# Reshaping a nanobody against a maleylpyruvate isomerase domain protein

The target is a mycothiol-dependent maleylpyruvate isomerase metal-binding domain-containing protein from Intrasporangiaceae, and the binder is a 113-residue nanobody.

Target sequence: MTTVTTPGALTDPRPITDLLTPVAAECRRVLEAAADHDWSPRAGDLDWSCSHTAGHVADVLFSYAVQVVARPVDSYLPMEVTVEPSATPDGLVRSVVTCTELLRLACGAAPVGVRAWHPAGMADAEGFAAMGVVEVLVHTHDITSGLGLDWAPPPDLSAPVVTRLFPDAPAGDPAQVLLWCCGRAALPDRPRLETWRWDPTVRR

Starting nanobody: QVQLVESGGGLVQPGRSLRLSCAASGYQVGSLREAWYRQAPGKQRELVASIRRTGKINYADSVKGRFTISRDNGKNTVYLQMNSLKPEDTAVYYCNVDWDSYWGQGTQVTVSS

Predicted starting complex, target first:
């Protein structure tokens, strides 16, 4: 059993928020090892280079942390991060890891009952954390594909976010199911999705 | 659900203009990054123009000075004004919202004499 209730359990456990630490560590391990590669190729099937994709992940994670803190009801704040054009792969990886930690800190500190706007719906702290995990794992898959590396998201980091964000996900290996849910890969009996959506809202 | 519907494509002569529209629903235009991409036959899809939620605009070098991205929040619509059209602008043009998340069906632009 991967979910543990600590003795003297908190009234508001945040198991997906806690996943942001090992997610950042795995992203760092894989992408730092590739820091000497040329990051100008496209990340997987995206229309962006591996460098631009890493910068996008950092900006998205920053924006999610901002949403959890500011709690707007109808928009993002008019703020974003832009990674410098001269950023090295090491600097990009550090930026992603740092923004993953910012999201973890924001979600960990959020009061019970927090809701904030996202284009897919009003989400709680665990919903933003789950979307953050997906952004890191799936775009790390895109980047490693663009760099010619053999890597897949860890199943134990994938399963909780599949459950949280994809209520209609099929059974199967959590890493393969995650990639299918996000339009990156086929499953043996299901074609690759052309479009995909997640649901970060709080369900009854 | 974010939904995007492009219109305004067509066949035009070189040097003429077209204005593409992307009618959006399911979100408020201006609150996300909006972009136009294009894909010519046998080529990869490429960014043409984008406008971020901060208002920052980027253009592909091949269209700078000729194309203008804009938005009308009251009509919930994103526009691409395309002036001084060239045969190399021939492509299917796609409206895109929130980076890689939401795409329209595309509208054909053909520039030929």
């Amino acid at each position: 059993m991967t979910t543990v209730t600590t003795p003297g359990a908190l009234t508001d456990p945040r198991p997906i928020t806690d996943l942001l630490t090992p997610v950042a560590a795995e992203c760092r391990r894989v992408l730092e090892a590739a820091a000497d590669h040329d990051w100008s190729p496209r990340a997987g099937d995206l229309d962006w280079s591996c460098s631009h994709t890493a910068g996008h992940v950092a900006d998205v994670l920053f924006s999610y942390a901002v949403q959890v803190v500011a709690r707007p009801v109808d928009s993002y704040l008019p703020m974003e991060v832009t990674v410098e054009p001269s950023a090295t792969p090491d600097g990009l990886v550090r930026s992603v890891v740092t923004c993953t930690e910012l999201l973890r800190l924001a979600c960990g500190a959020a009061p019970v009952g927090v809701r904030a706007w996202h284009p897919a719906g009003m989400a709680d702290a665990e919903g933003f954390a789950a979307m953050g995990v997906v952004e890191v794992l799936v775009h790390t898959h895109d980047i490693t594909s663009g760099l010619g590396l053999d890597w897949a998201p860890p199943p134990d980091l994938s399963a909780p976010v599949v459950t949280r964000l994809f209520p209609d996900a099929p059974a199967g290996d959590p890493a393969q199911v995650l990639l299918w849910c996000c339009g990156r890969a086929a499953l043996p009996d299901r074609p690759r999705l052309e479009t995909w959506r997640w649901d970060p809202t709080v369900r009854r | 659900q974010v939904q995007l519907v492009e219109s305004g494509g067509g066949l035009v002569q070189p040097g003429r203009s077209l204005r593409l529209s992307c009618a959006a629903s399911g979100y408020q235009v201006g609150s996300l990054r909006e972009a136009w991409y294009r894909q010519a036959p046998g080529k990869q899809r490429e960014l043409v123009a984008s406008i971020r939620r901060t208002g920052k605009i980027n253009y592909a070098d091949s269209v700078k000075g000729r194309f203008t991205i804009s938005r009308d929040n009251g009509k919930n619509t994103v526009y691409l004004q395309m002036n001084s059209l060239k045969p190399e602008d021939t492509a299917v043009y796609y409206c895109n919202v929130d980076w890689d998340s939401y795409w329209g069906q595309g509208t054909q632009v053909t520039v030929s004499s």

The site lay mostly on target loops, mixing aromatic residues (Trp48, Tyr76, Trp117) with acidic (Asp47, Asp59, Glu80) and basic ones (Arg184, Arg197). All three binder CDRs and part of the framework reached it. Numbering runs sequentially along each chain, not by an antibody scheme.

Every structure and outcome here was computed, not measured in an assay. Each variant was built on the best design so far, the current lead, and compared with it.

## 1. S101H

With S101H in CDR3, the variant ranked higher and became the current lead. Ser101 had only grazed the target's Arg197, whereas histidine hydrogen-bonded to the target's Glu135 and rested against Trp196 and Trp198. The ring probably filled an aromatic niche beyond serine's reach.

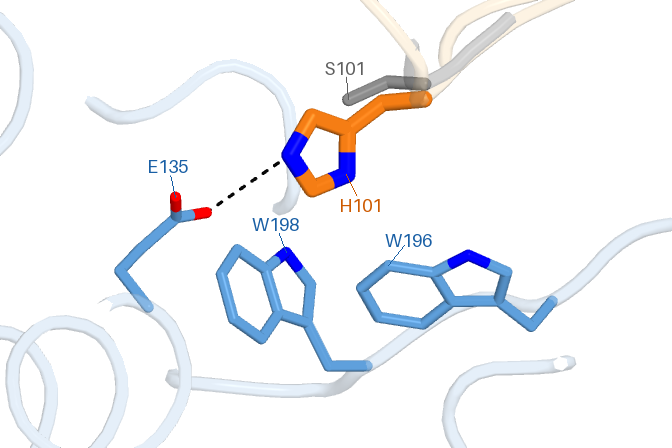
S101H, with the old side chain in gray, the new one in orange, and target residues Glu135, Trp196 and Trp198 in blue. Here and below, any dashes link polar atoms that lie close in one sampled model; a bond that most other predictions lack is treated as absent in the text.

## 2. D100Y

The neighboring CDR3 swap D100Y lowered predicted affinity and was dropped. Asp100 had touched the target's Leu46 and Trp48 and formed a salt bridge with Arg184. Tyrosine met Trp48 and His139 but had no charge to offer the arginine, a likely cost. A framework salt bridge from Arg45 to the target's Asp47 also vanished.

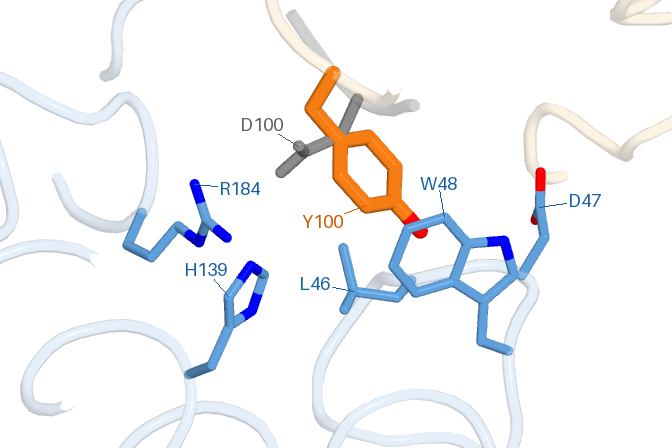
D100Y beside target Leu46, Asp47, Trp48, His139 and Arg184.

## 3. Y102G

Y102G, at the end of CDR3, gave a far poorer predicted binder and was discarded. Tyr102 had lain against the target's Pro119 and Arg197; with glycine, the nanobody could not be placed reliably. Losing the ring and loosening the backbone may both have mattered.

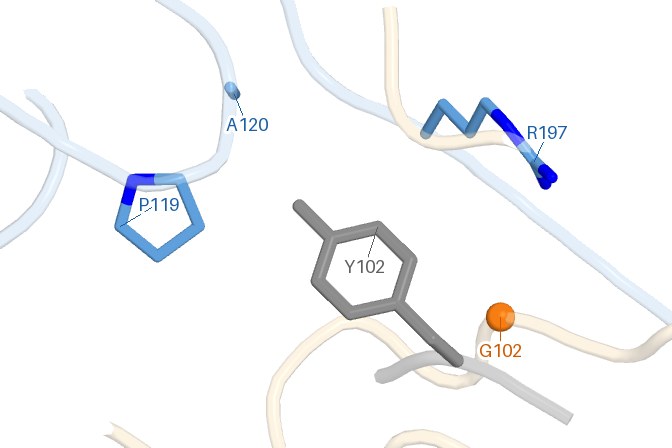
Y102G with target Pro119, Ala120 and Arg197.

## 4. W99Q

The CDR3 swap W99Q ranked far lower, leaving the lead unchanged. Trp99 had pressed against the target's Trp48 and His56, and the glutamine variant yielded no trustworthy binding arrangement. A flexible amide was presumably a poor substitute for a broad ring among these aromatics.

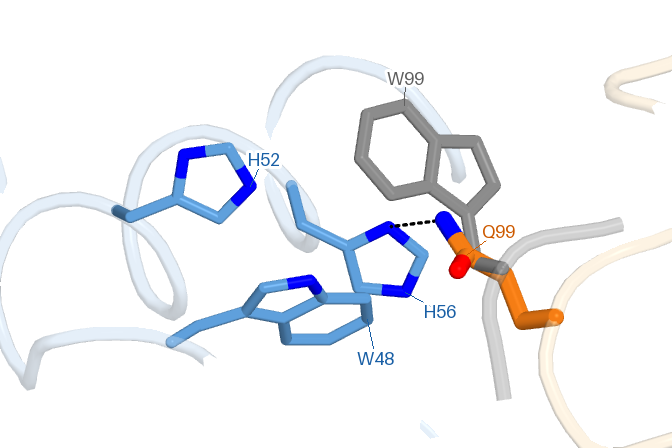
W99Q near target Trp48, His52 and His56.

## 5. L32M and R52M

Pairing L32M in CDR1 with R52M in CDR2 weakened the modelled interaction, and neither was kept. Met32 preserved leucine's contacts with the target's Tyr76, Trp117 and Pro119. Met52 still touched the target's Glu80 but lost arginine's salt bridges to it and Asp59. That lost charge is the likelier cause, though the swaps were not tested separately.

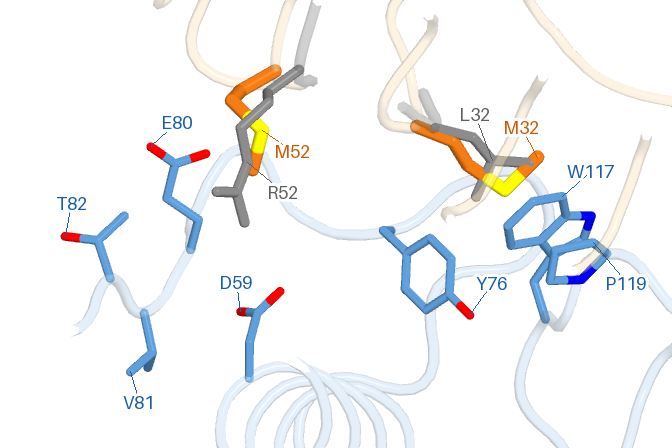
L32M and R52M among target Asp59, Tyr76, Glu80, Val81, Thr82, Trp117 and Pro119.

## 6. E34S

Predicted affinity rose with E34S in CDR1, making this the current lead. Neither glutamate nor serine touched the target consistently, but the binder's Trp99 gained a contact with the target's His52. The effect was apparently indirect, perhaps through a small shift of CDR3.

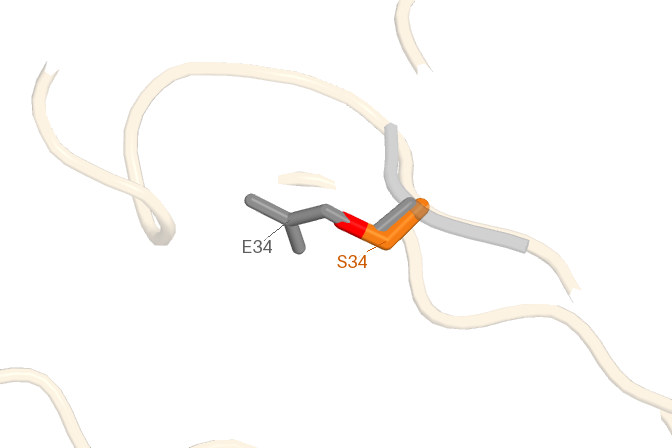
E34S, with no target residue near enough to be drawn.

## 7. W99Y

W99Y made the nanobody less likely to bind, by the model, so tryptophan stayed. Tyrosine held on to the target's Trp48 and His56 but missed His52. Its single ring seemed too small to span all three.

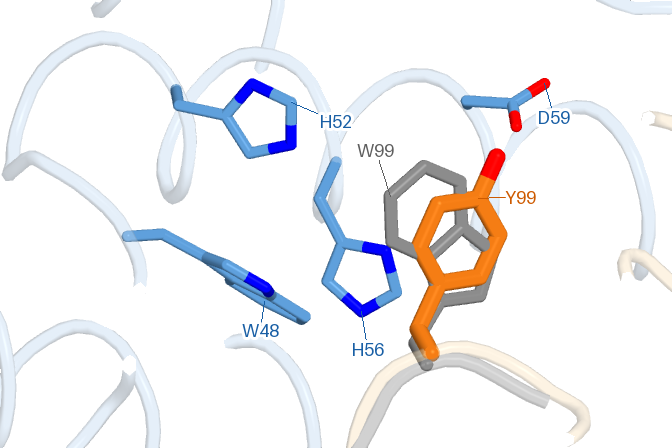
W99Y with target Trp48, His52, His56 and Asp59.

## 8. W99H

W99H also ranked lower and was set aside. Histidine likewise reached the target's Trp48 and His56 without His52. Elsewhere, binder Arg45 gained contact with target Asp47, while binder Asp100 lost target Leu46. Aromatic character alone appeared insufficient at position 99.

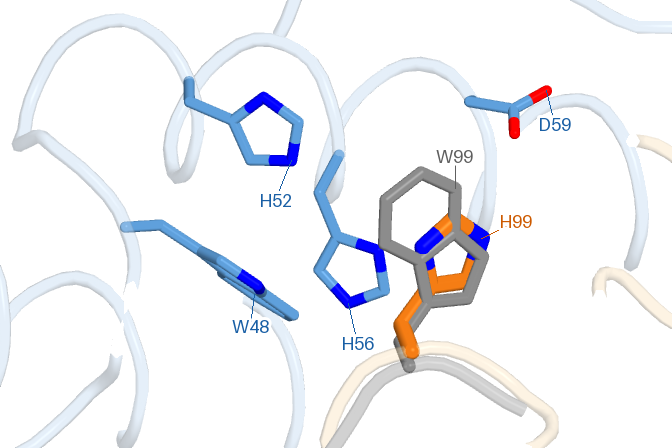
W99H facing target Trp48, His52, His56 and Asp59.

## 9. S31I

The modelled interaction became far weaker with S31I in CDR1, which was rejected. Isoleucine kept serine's contact with the target's Ser75 and added Trp117, but the binder's Tyr27 lost its own hold on that tryptophan. The branched side chain may have crowded Tyr27 out, showing how a new contact can cost an existing one.

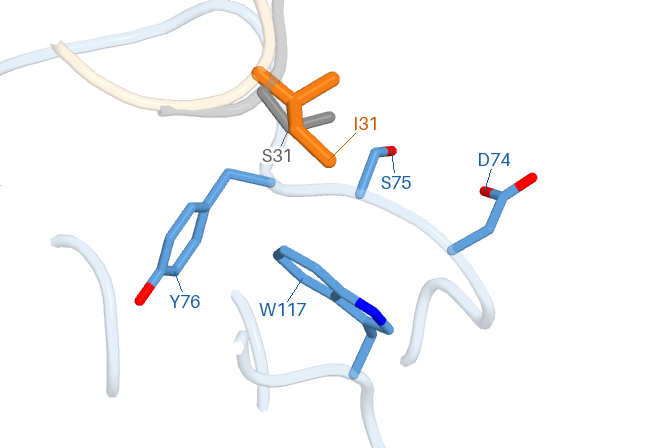
S31I beside target Asp74, Ser75, Tyr76 and Trp117.

## 10. Y102L

Y102L produced a poorer predicted binder and was not retained. In this lead, Tyr102 only brushed the target's Pro119 and Ala120, and leucine made no lasting contact. Such a small difference does not fully explain the drop.

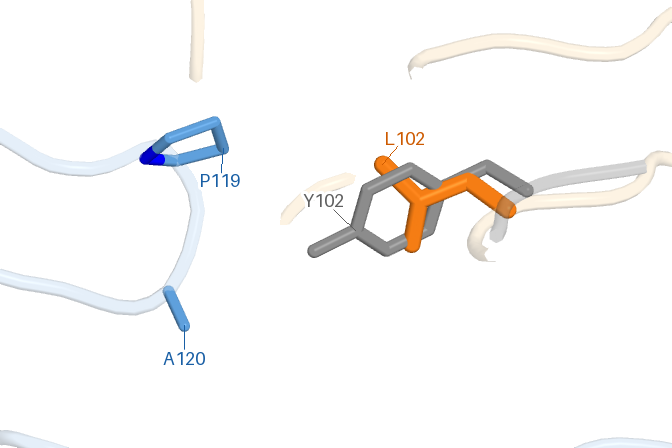
Y102L near target Pro119 and Ala120.

## 11. Q28K and D100E

Together, Q28K in CDR1 and D100E in CDR3 strengthened the modelled interaction, and both entered the current lead. Lys28 replaced glutamine's hydrogen bond to the target's Asp74 with a salt bridge. Glu100 kept the bridge to the target's Arg184 and traded Leu46 and Trp48 for contact and a hydrogen bond with Trp196, plausibly through its longer reach.

Binder Ser31 and His101 gained hydrogen bonds involving backbone, to target Tyr76 and Arg197 respectively, while His101 lost its bond to Glu135. This variant could not separate the two swaps' contributions.

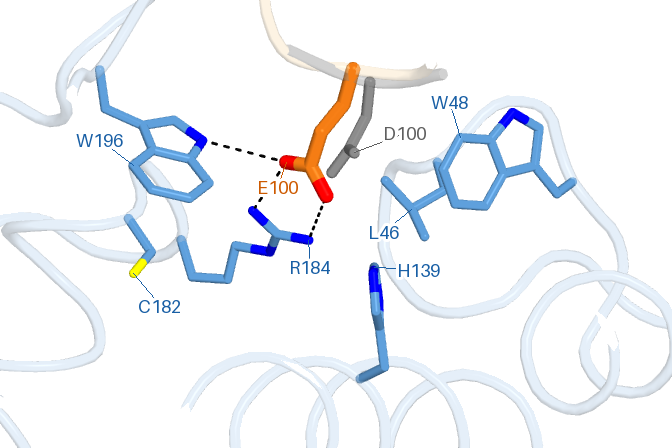
D100E with target Leu46, Trp48, His139, Cys182, Arg184 and Trp196.

## 12. L32N

Predicted affinity fell with L32N in CDR1, so leucine remained. It had nestled among the target's Tyr76, Trp117 and Pro119, whereas asparagine only skimmed Tyr76. The binder's Ser31 and His101 lost their recently gained hydrogen bonds, and new framework bonds did not compensate. A short, polar side chain probably suited this hydrophobic patch poorly.

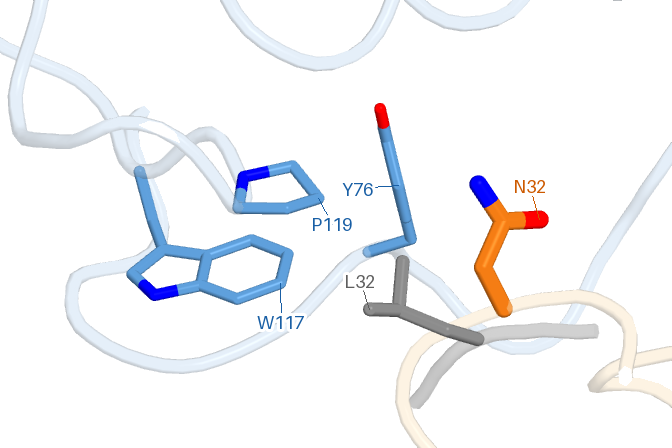
L32N with target Tyr76, Trp117 and Pro119.

## 13. K56I and H101F

Combining K56I in CDR2 with H101F in CDR3 left the ranking about the same, and the lead stood. Either residue at position 56 sat at the fringe of the target's Glu80 and Thr82. Phe101 reproduced histidine's contacts with the target's Trp196 and Trp198 and its backbone hydrogen bond to Arg197. Unless the swaps offset each other, the ring mattered more than its polarity.

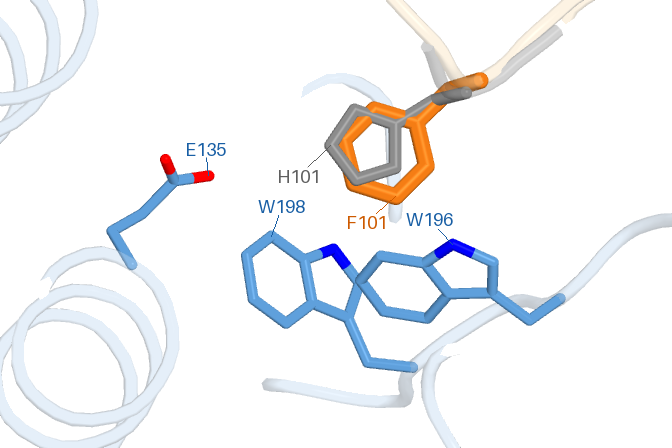
H101F beside target Glu135, Trp196 and Trp198.

## 14. W99S

With W99S, the variant ranked lower and was dropped. Serine touched only the target's Trp48, abandoning His52 and His56, and the binder's Ser31 and His101 each lost a hydrogen bond. Lost ring surface again seemed responsible. Size alone did not set the penalty, though, since glutamine had fallen further on an earlier lead.

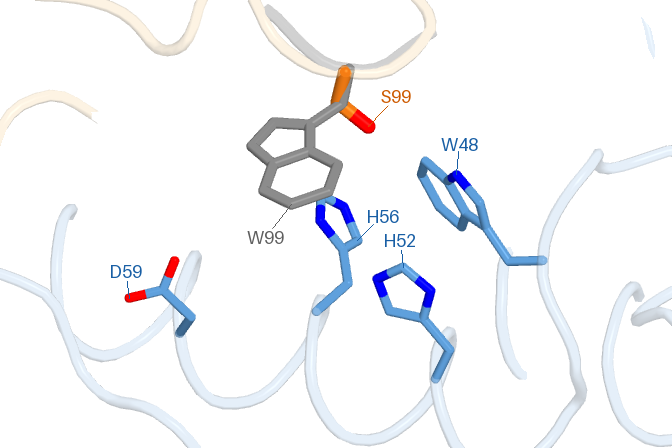
W99S with target Trp48, His52, His56 and Asp59.

## 15. Y102R

By the model, Y102R was far less likely to bind, and tyrosine was kept. Tyr102 had rested against the target's Pro119 and Arg197, while the replacement put a positive charge close to that arginine. Repulsion probably compounded the loss of the ring. Binder Trp99 also lost target His52, and binder Ser31 and Glu100 each lost a hydrogen bond.

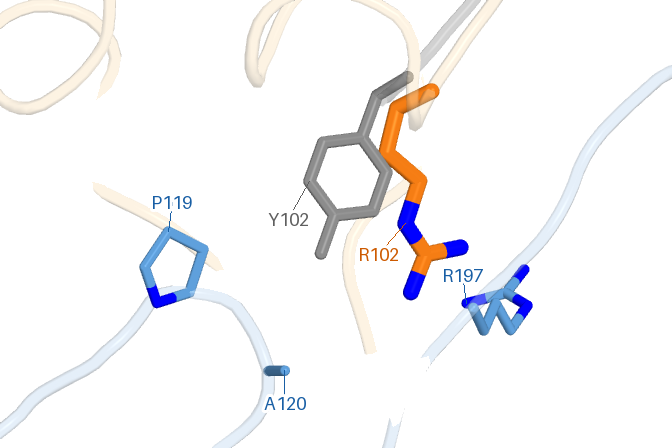
Y102R near target Pro119, Ala120 and Arg197.

## 16. Y27F

Y27F in CDR1 left predicted affinity essentially unchanged and was not adopted. Both rings lay against the target's Trp117, suggesting that the hydroxyl contributed little.

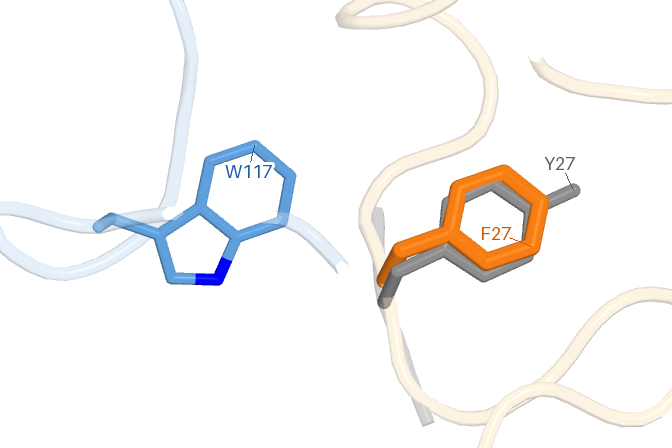
Y27F next to target Trp117.

## 17. K28N

The CDR1 swap K28N ranked about level with the lead, which kept its lysine. Asparagine gave up the salt bridge and scarcely reached the target's Asp74, and binder Ser31 lost its bond to the backbone of target Tyr76. Both interactions thus seemed dispensable, hinting that D100E had mattered more in variant 11.

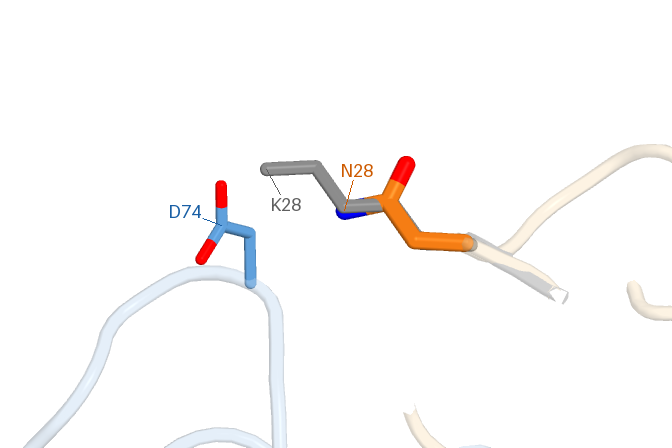
K28N beside target Asp74.

## The final design

The best design was variant 11, carrying Q28K, E34S, D100E and S101H. It ranked far higher than the starting nanobody, and its interface was predicted with confidence.

Final nanobody: QVQLVESGGGLVQPGRSLRLSCAASGYKVGSLRSAWYRQAPGKQRELVASIRRTGKINYADSVKGRFTISRDNGKNTVYLQMNSLKPEDTAVYYCNVDWEHYWGQGTQVTVSS

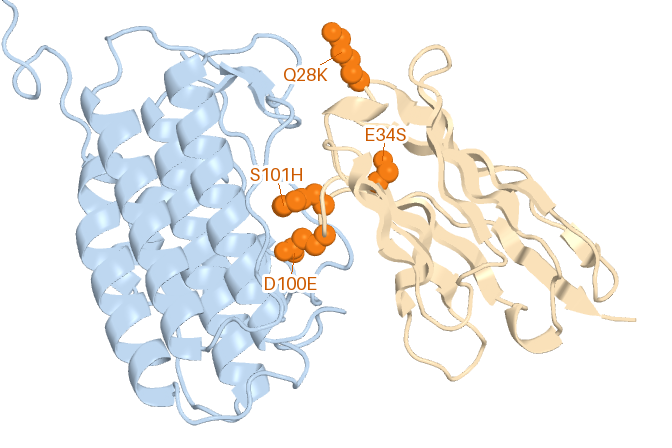
The whole final complex, with the target in pale blue, the binder in pale orange and the side chains that differ from the start as orange spheres.

## What this target wants

The predictions favored an aromatic CDR3 with one well-placed acid. That meant tryptophan at binder position 99 against the target's Trp48, His52 and His56, a carboxylate at 100 for Arg184, a ring at 101 against Trp196 and Trp198, and tyrosine at 102 near Pro119 and Arg197.

In CDR1, they favored a ring at 27 for the target's Trp117, a small residue at 31, a hydrophobic one at 32, and serine over glutamate at 34. Position 28 accepted lysine or asparagine. In CDR2, Arg52 appeared worth keeping for the target's Asp59 and Glu80, while binder Arg53 and Thr54 supplied hydrogen bonds but were never varied.

The predictions argued against replacing Trp99 or Tyr102, removing the charge at 100, adding bulk at 31, making 32 polar, or placing a positive side chain beside the target's Arg197.